# Mutations in a minibinder against bacterial methylmalonyl-CoA mutase

Target, bacterial methylmalonyl-CoA mutase: MIEKKVKVLVAKPGMDIHERGVIVLCEALKNAGAEVVYTGLWQTAGMIASAALEEDVDAIAVSVLDGNLLTIFSGIVEELKNRGISDVPIVAGGIIQDEIKPALSDLGVTGFYGPKTPLYTITEHIFERATSKNRKEVRDE

Starting binder: SRNYSYEEAYAIFRAAMQTKRPLVTAKDYDELEDLLDKFNKDPKDQRVIRAIVRVSKRIIERQ

Structure prediction before any mutation:
């Protein structure tokens, strides 16, 4: 039983005109019990980082079909860092070529989901990462 | 014709796609979809990037 709802930012940056898959993911996350903030299309790294800060999210799921994934995720990680956000898990969904996964992992991306990945696998991983983050809360007196 | 960084091309693309109402035609969407498929397969191809920018600027200039 979750005393506090997991809040997931679902973001769609880059030169991408397709929304169907990300809307299905949003619904799956809601059905699994998460609070979902969906950014809409064509978000910049700064917009995503600002939303993550303003909503105090527990995880960021980035949905992309843009072929410049390393640039996109580098920007997102940098903008989060600029806002003092360093421990929110980031996962990536879309067509992700195997050769760039090590570089994305080095940036801190902890999940990679393709078109064939079952939704329940994606949602379970997001909840697992977000819950681990929450269990490391530091009490400040 | 010059080379565009991803950030430059993306900014121009965003400006075009956020144009109010039907200045982005069905033909524009079809053309961009074809170009974006090519971009996704080879994101360093400046010919494709320049074409995306050209279509985006054309949309912006219809204002």
């Amino acid at each position: 039983m979750i005393e506090k709802k997991v809040k997931v930012l679902v973001a769609k940056p880059g030169m991408d005109i397709h929304e169907r898959g990300v809307i299905v993911l949003c619904e799956a996350l809601k059905n699994a019990g998460a609070e979902v903030v969906y950014t809409g299309l064509w978000q910049t790294a700064g917009m995503i980082a600002s939303a993550a800060l303003e909503e105090d999210v527990d995880a960021i799921a980035v949905s992309v079909l843009d072929g410049n994934l390393l640039t996109i995720f580098s920007g997102i990680v940098e903008e989060l860092k600029n806002r003092g956000i360093s421990d929110v898990p980031i996962v990536a969904g879309g067509i992700i070529q195997d050769e760039i996964k090590p570089a994305l992992s080095d940036l801190g991306v902890t999940g990679f989901y393709g078109p064939k990945t079952p939704l329940y696998t994606i949602t379970e991983h997001i909840f697992e990462r977000a819950t681990s983050k929450n269990r490391k809360e530091v009490r400040d007196e | 014709s010059r080379n565009y960084s991803y950030e430059e091309a993306y900014a121009i693309f965003r400006a075009a796609m956020q144009t109010k109402r039907p200045l982005v035609t069905a033909k524009d969407y079809d053309e961009l979809e074809d170009l974006l498929d090519k971009f996704n397969k080879d994101p360093k191809d400046q010919r494709v990037i320049r074409a995306i920018v050209r279509v985006s600027k054309r949309i912006i200039e219809r204002q």

All structures and binding outcomes described here were computed, not measured.

## E7R+F13V+N40Y+P43N

In the starting binder, the first reference, E7 grazed target T71, F13 lay against target M15 and W42, and P43 met target G67. Binder N40 hydrogen-bonded to the target backbone at L65 and G67 and touched D66. Carrying E7R+F13V+N40Y+P43N, the binder was predicted to attach far less firmly. No reliable pose emerged, and the loss could not be assigned to any one mutation.

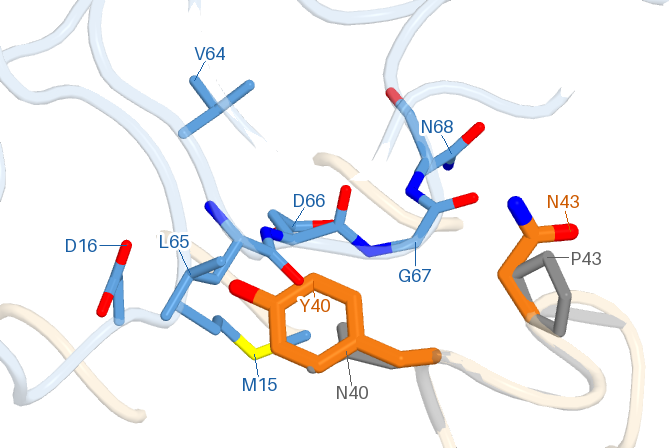
N40Y and P43N overlaid on the reference pose near target M15, D16, V64, L65, D66, G67 and N68, with old side chains gray, new ones orange and target residues blue. Each close-up shows one of several predicted models, with close polar atoms joined by dashes; the text counts only contacts that most of the models share.

## E61A

Binder E61, in helix 3, had no lasting contact with the target. Predicted binding by the E61A mutant resembled that of the reference, which was retained. Alanine made no lasting contact either, suggesting that this side chain mattered little to the interface.

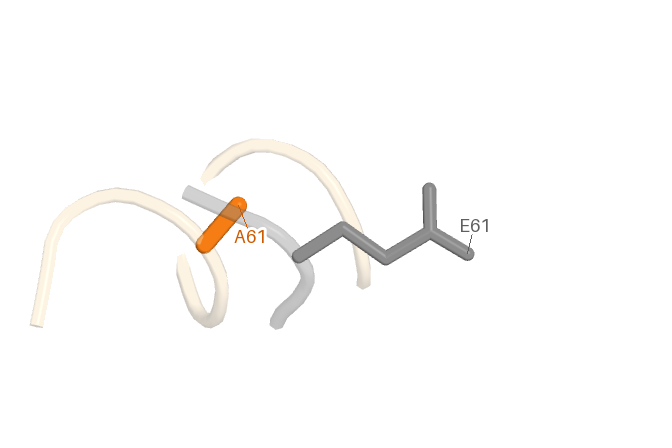
E61A, with no target residue near enough to draw.

## Y6E+E33M+N40S+P43F

Binder Y6 hydrogen-bonded to target D66 and also touched M15, N68 and I72, while binder E33 brushed target I17 and H18. Binder N40 and P43 met the target's L65–G67 loop. In the Y6E+E33M+N40S+P43F mutant, the modelled hold on the target was far weaker. Its placement was uncertain. A glutamate near target D66 may have been repelled, but that mutation was not tested alone.

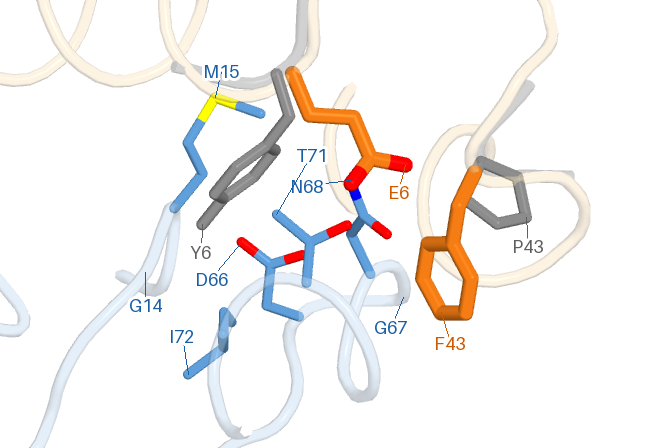
Y6E and P43F overlaid on the reference pose near target G14, M15, D66, G67, N68, T71 and I72.

## Y10L

Binder Y10, in helix 1, rested on target G14, M15 and W42 and hydrogen-bonded to the backbone of G14, W42 and Q43. Introducing Y10L gave looser predicted binding. There was no dependable pose to inspect, but branched leucine may have fitted between these target loops less well than a flat ring.

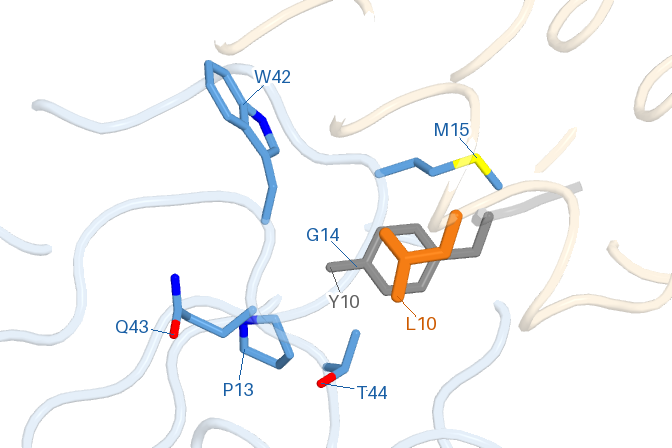
Y10L beside target P13, G14, M15, W42, Q43 and T44.

## I52R

Binder I52, in helix 3, only just reached target M15. Once I52R was made, the predicted interaction was severely undermined. The mutant could not be placed reliably, and so slight an original contact did not explain the loss. Arginine may have disturbed the hydrophobic packing between the binder's own helices.

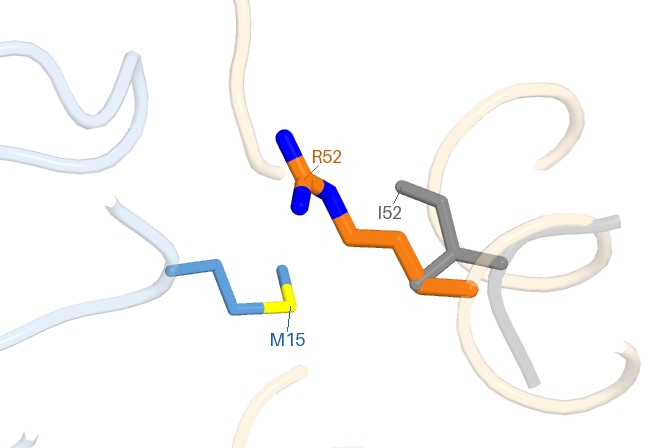
I52R overlaid on the reference pose near target M15.

## Y29L+E33D+L36D+F39L

Along binder helix 2, Y29 grazed target I17, and E33 grazed target I17 and H18. Binder L36 leaned on target M15 and I17, and binder F39 on target M15 and D66. Carrying Y29L+E33D+L36D+F39L, the binder was expected to attach much less firmly. Its pose was unresolved. Aspartate at position 36 would plausibly suit those nonpolar neighbours poorly, though any of the mutations could have contributed.

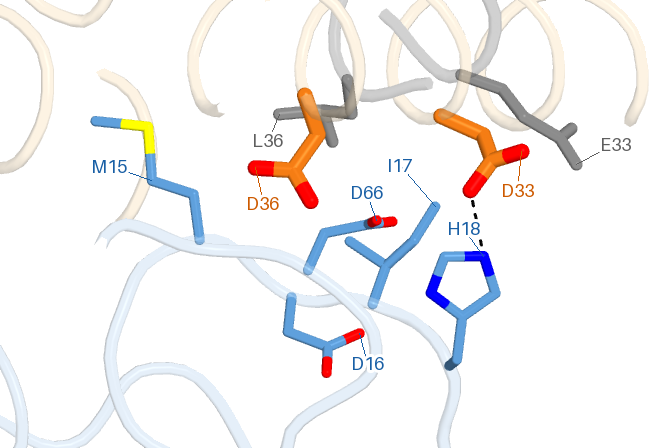
L36D and E33D beside target M15, D16, I17, H18 and D66.

## M17F

Binder M17, in helix 1, lay against target W42. Computed binding by the M17F mutant trailed that of the reference. No trustworthy pose was obtained; a rigid ring may have adapted to the tryptophan less easily than flexible methionine.

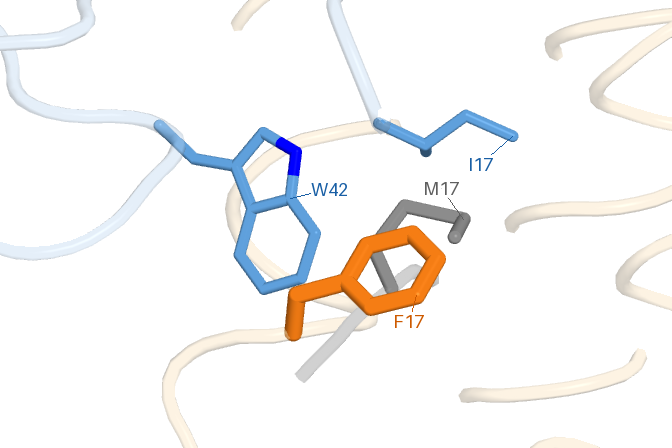
M17F beside target I17 and W42.

## Y10F

This mutation removed the hydroxyl from binder Y10, which hydrogen-bonded to the target backbone at G14, W42 and Q43. In the Y10F mutant, the predicted hold on the target was stronger, and it became the reference.

F10 packed against target G14, M15, W42, Q43 and T44, while binder R14 lost its contact with target T44. The hydroxyl's bonds may not have repaid the cost of taking it out of water. Read alongside Y10L, the result suggested that the aromatic ring was the valuable part.

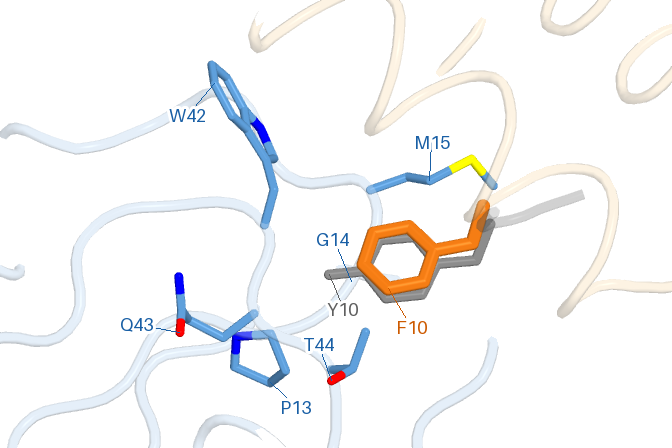
Y10F beside target P13, G14, M15, W42, Q43 and T44.

## Y6N+F10S+R14I+I52F

Binder Y6 bonded to target D66, and binder F10 sat between the target loops bearing M15 and W42. Binder R14 engaged target W42 and M47, while binder I52 skimmed target M15. Introducing Y6N+F10S+R14I+I52F gave far looser computed binding. No convincing pose remained. Losing both interface rings was a likely cause, but could not be separated from the other changes.

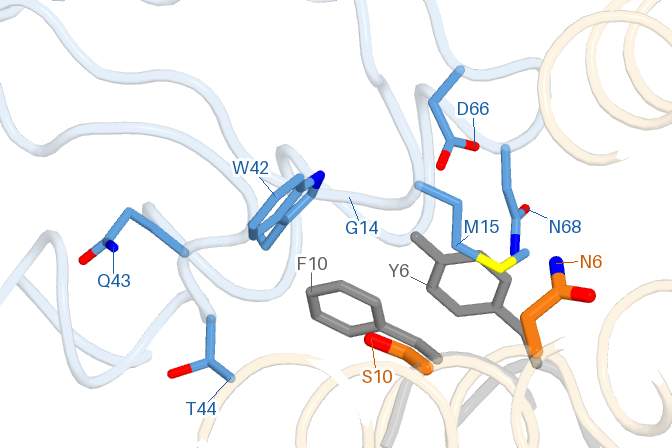
F10S and Y6N overlaid on the reference pose near target G14, M15, W42, Q43, T44, D66 and N68.

## M17F with F10 present

Binder M17 still touched target W42 in this reference. Once M17F was made here, the modelled interaction was badly undermined. Again the new contacts could not be established, but a loss in both backgrounds suggested that phenylalanine itself fitted this position poorly.

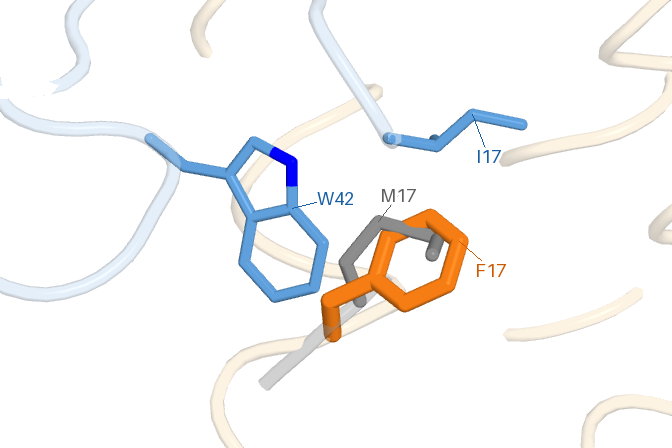
M17F near target I17 and W42.

## R14F

Binder R14, in helix 1, hydrogen-bonded to the backbone of target W42 and lay along W42 and M47. Carrying R14F, the binder was predicted to attach less firmly.

F14 touched the same residues but could not form the hydrogen bond. Binder F10 also lost contact with target W42 and Q43, although binder N40 gained contact with target L65. The missing bond and disturbed neighbouring packing probably outweighed that gain.

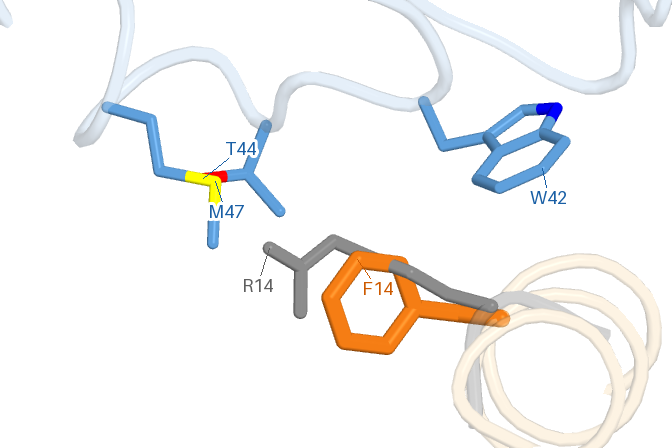
R14F beside target W42, T44 and M47.

## L36I

Binder L36, in helix 2, touched target M15 and I17. Modelled binding by the L36I mutant fell behind that of the reference. Isoleucine kept the M15 contact but lost I17, suggesting that side-chain shape mattered here even when size and hydrophobicity were conserved.

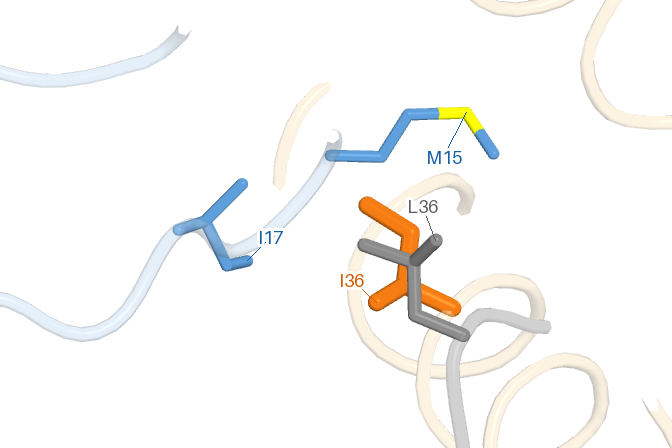
L36I beside target M15 and I17.

## F39Q

Binder F39, in helix 2, rested against target M15. In the F39Q mutant, the predicted hold was essentially unchanged, and the mutation was not carried forward. Glutamine still touched M15 and added a hydrogen bond to target D66, which may have offset the loss of the ring.

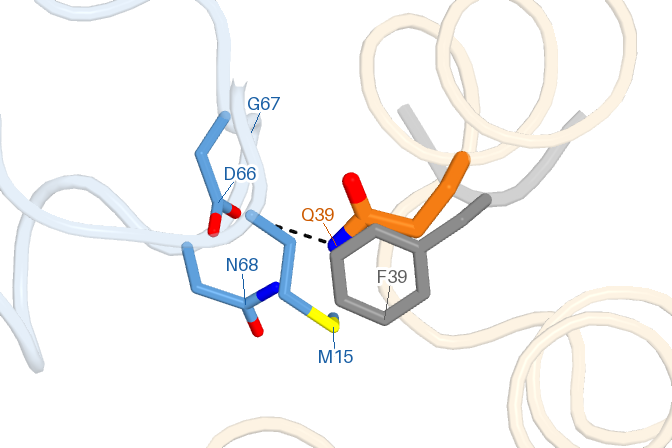
F39Q beside target M15, D66, G67 and N68.

## F13M+R14K+E33K+N40R

Binder F13 touched target M15 and W42, and binder E33 touched target I17. Binder R14 bonded to the target backbone at W42, as binder N40 did at L65 and G67. Introducing F13M+R14K+E33K+N40R produced much looser predicted binding. The mutant had no well-defined placement. Disrupted backbone bonds were one possible cause, but the individual effects were unresolved.

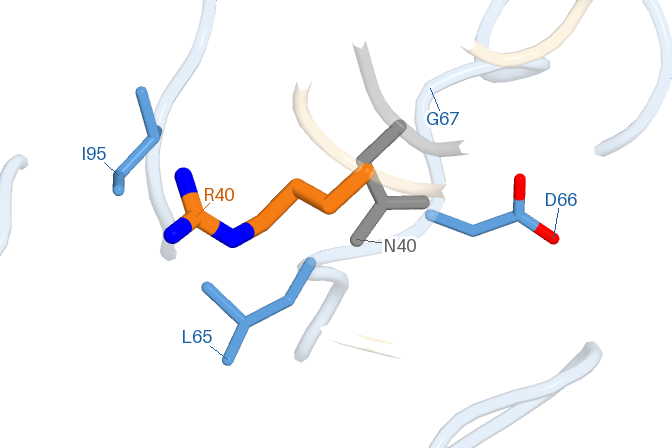
N40R beside target L65, D66, G67 and I95.

## L36W

Binder L36 occupied the nonpolar patch formed by target M15 and I17. Once L36W was made, the computed interaction was weakened.

Tryptophan touched target M15, D16, H18 and L65 and hydrogen-bonded to D16, yet it no longer met I17. Isoleucine had lost that same contact, so a close fit against I17 seemed to matter more than reaching additional residues.

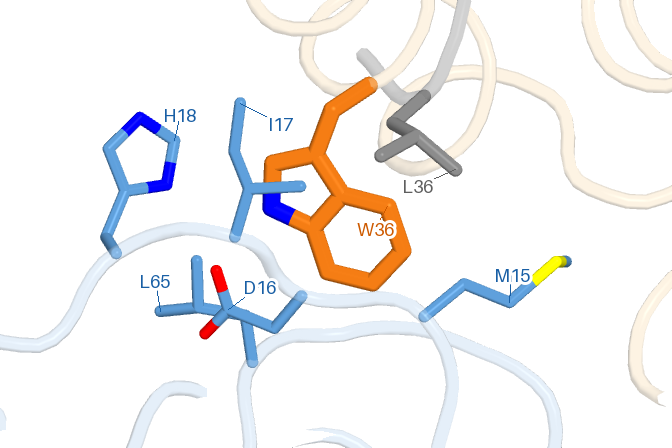
L36W beside target M15, D16, I17, H18 and L65.

## A9L

Binder A9, in helix 1, made only glancing contact with target M15. Carrying A9L, the binder was predicted to attach more firmly, and this mutant became the reference, with Y10F retained.

Leucine packed against target M15, while binder Y6 gave up its own contact with that methionine. The longer nonpolar side chain probably filled space that alanine had left open.

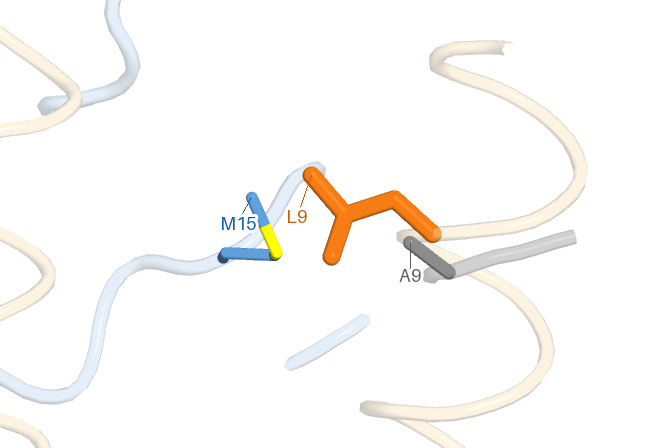
A9L beside target M15.

## R14K

In this reference, binder R14 touched target W42, T44 and M47 and kept its bond to the W42 backbone. Predicted binding by the R14K mutant trailed far behind that of the reference.

Lysine lost the hydrogen bond and only brushed those residues. Positive charge alone was apparently insufficient. Arginine's flat guanidinium group can both pack and donate hydrogen bonds, a combination that neither lysine nor phenylalanine reproduced here.

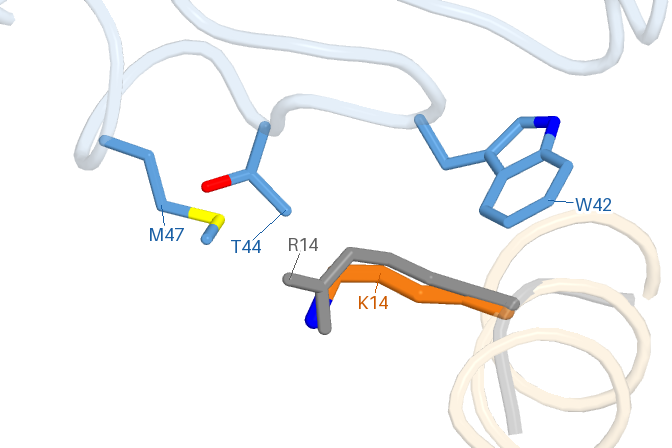
R14K beside target W42, T44 and M47.

## P22E+F39Y+K41A+K57E

Binder F39 touched target M15 and G67. Binder P22, K41 and K57, in helices 1, 2 and 3 respectively, had no persistent target contact. In the P22E+F39Y+K41A+K57E mutant, the modelled hold was stronger, and all four mutations were kept.

Y39 touched target M15 but not G67, the other new residues still made no lasting contact, and binder Y6 gained contact with target T71. These small shifts did not clearly explain the gain. Altered helix stability or a more negative charge might have helped, but no single mutation could be credited.

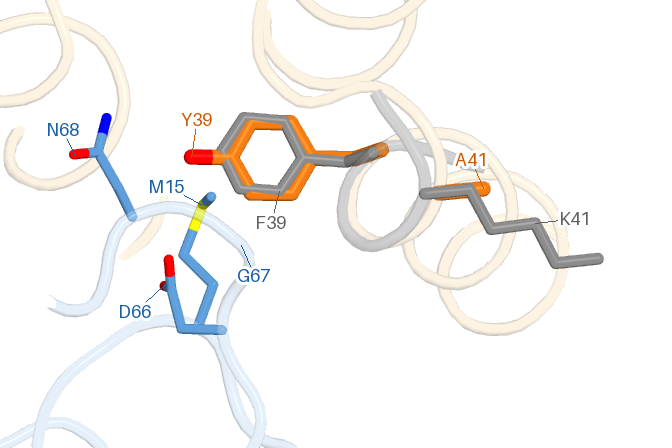
F39Y and K41A with target M15, D66, G67 and N68.

## A9L+Y10F+P22E+F39Y+K41A+K57E

The best design overall combined these mutations. It was predicted to bind far better than the starting binder, and its interface was modelled with confidence.

Final binder: SRNYSYEELFAIFRAAMQTKRELVTAKDYDELEDLLDKYNADPKDQRVIRAIVRVSERIIERQ

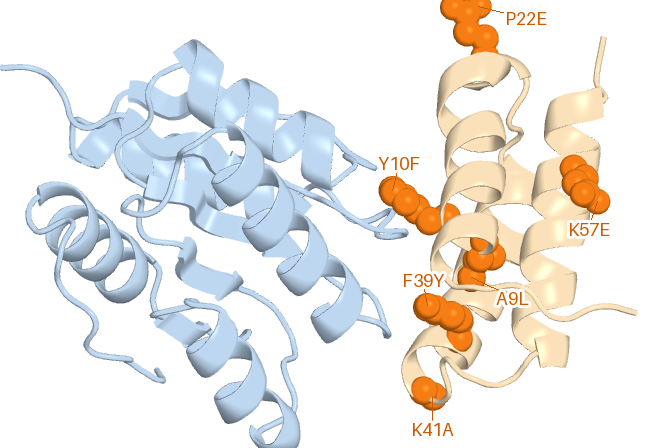
The whole final complex, with the target pale blue, the binder pale orange and side chains that differ from the start as orange spheres.

## What the predictions favored

The predictions favored close nonpolar packing around target M15 and W42. On binder helix 1, this meant leucine at position 9 and phenylalanine, rather than tyrosine or leucine, at position 10. Position 14 favored arginine, which bonded to the target W42 backbone, and position 17 favored methionine over phenylalanine. On helix 2, leucine at position 36 spanned target M15 and I17, whereas position 39 accepted glutamine or, in combination, tyrosine.

Binder F13 and Q18 also lined target W42, while binder Y6, N40 and P43 held the target's L65–N68 loop, with Y6 and N40 supplying hydrogen bonds. None was mutated alone, so the case for keeping them rested mainly on their modelled contacts.

The predictions disfavored arginine at binder position 52 and every mutant that replaced several interface residues at once. They also argued against seemingly conservative swaps such as R14K and L36I, and against tryptophan at position 36, which gained new contacts while giving up target I17.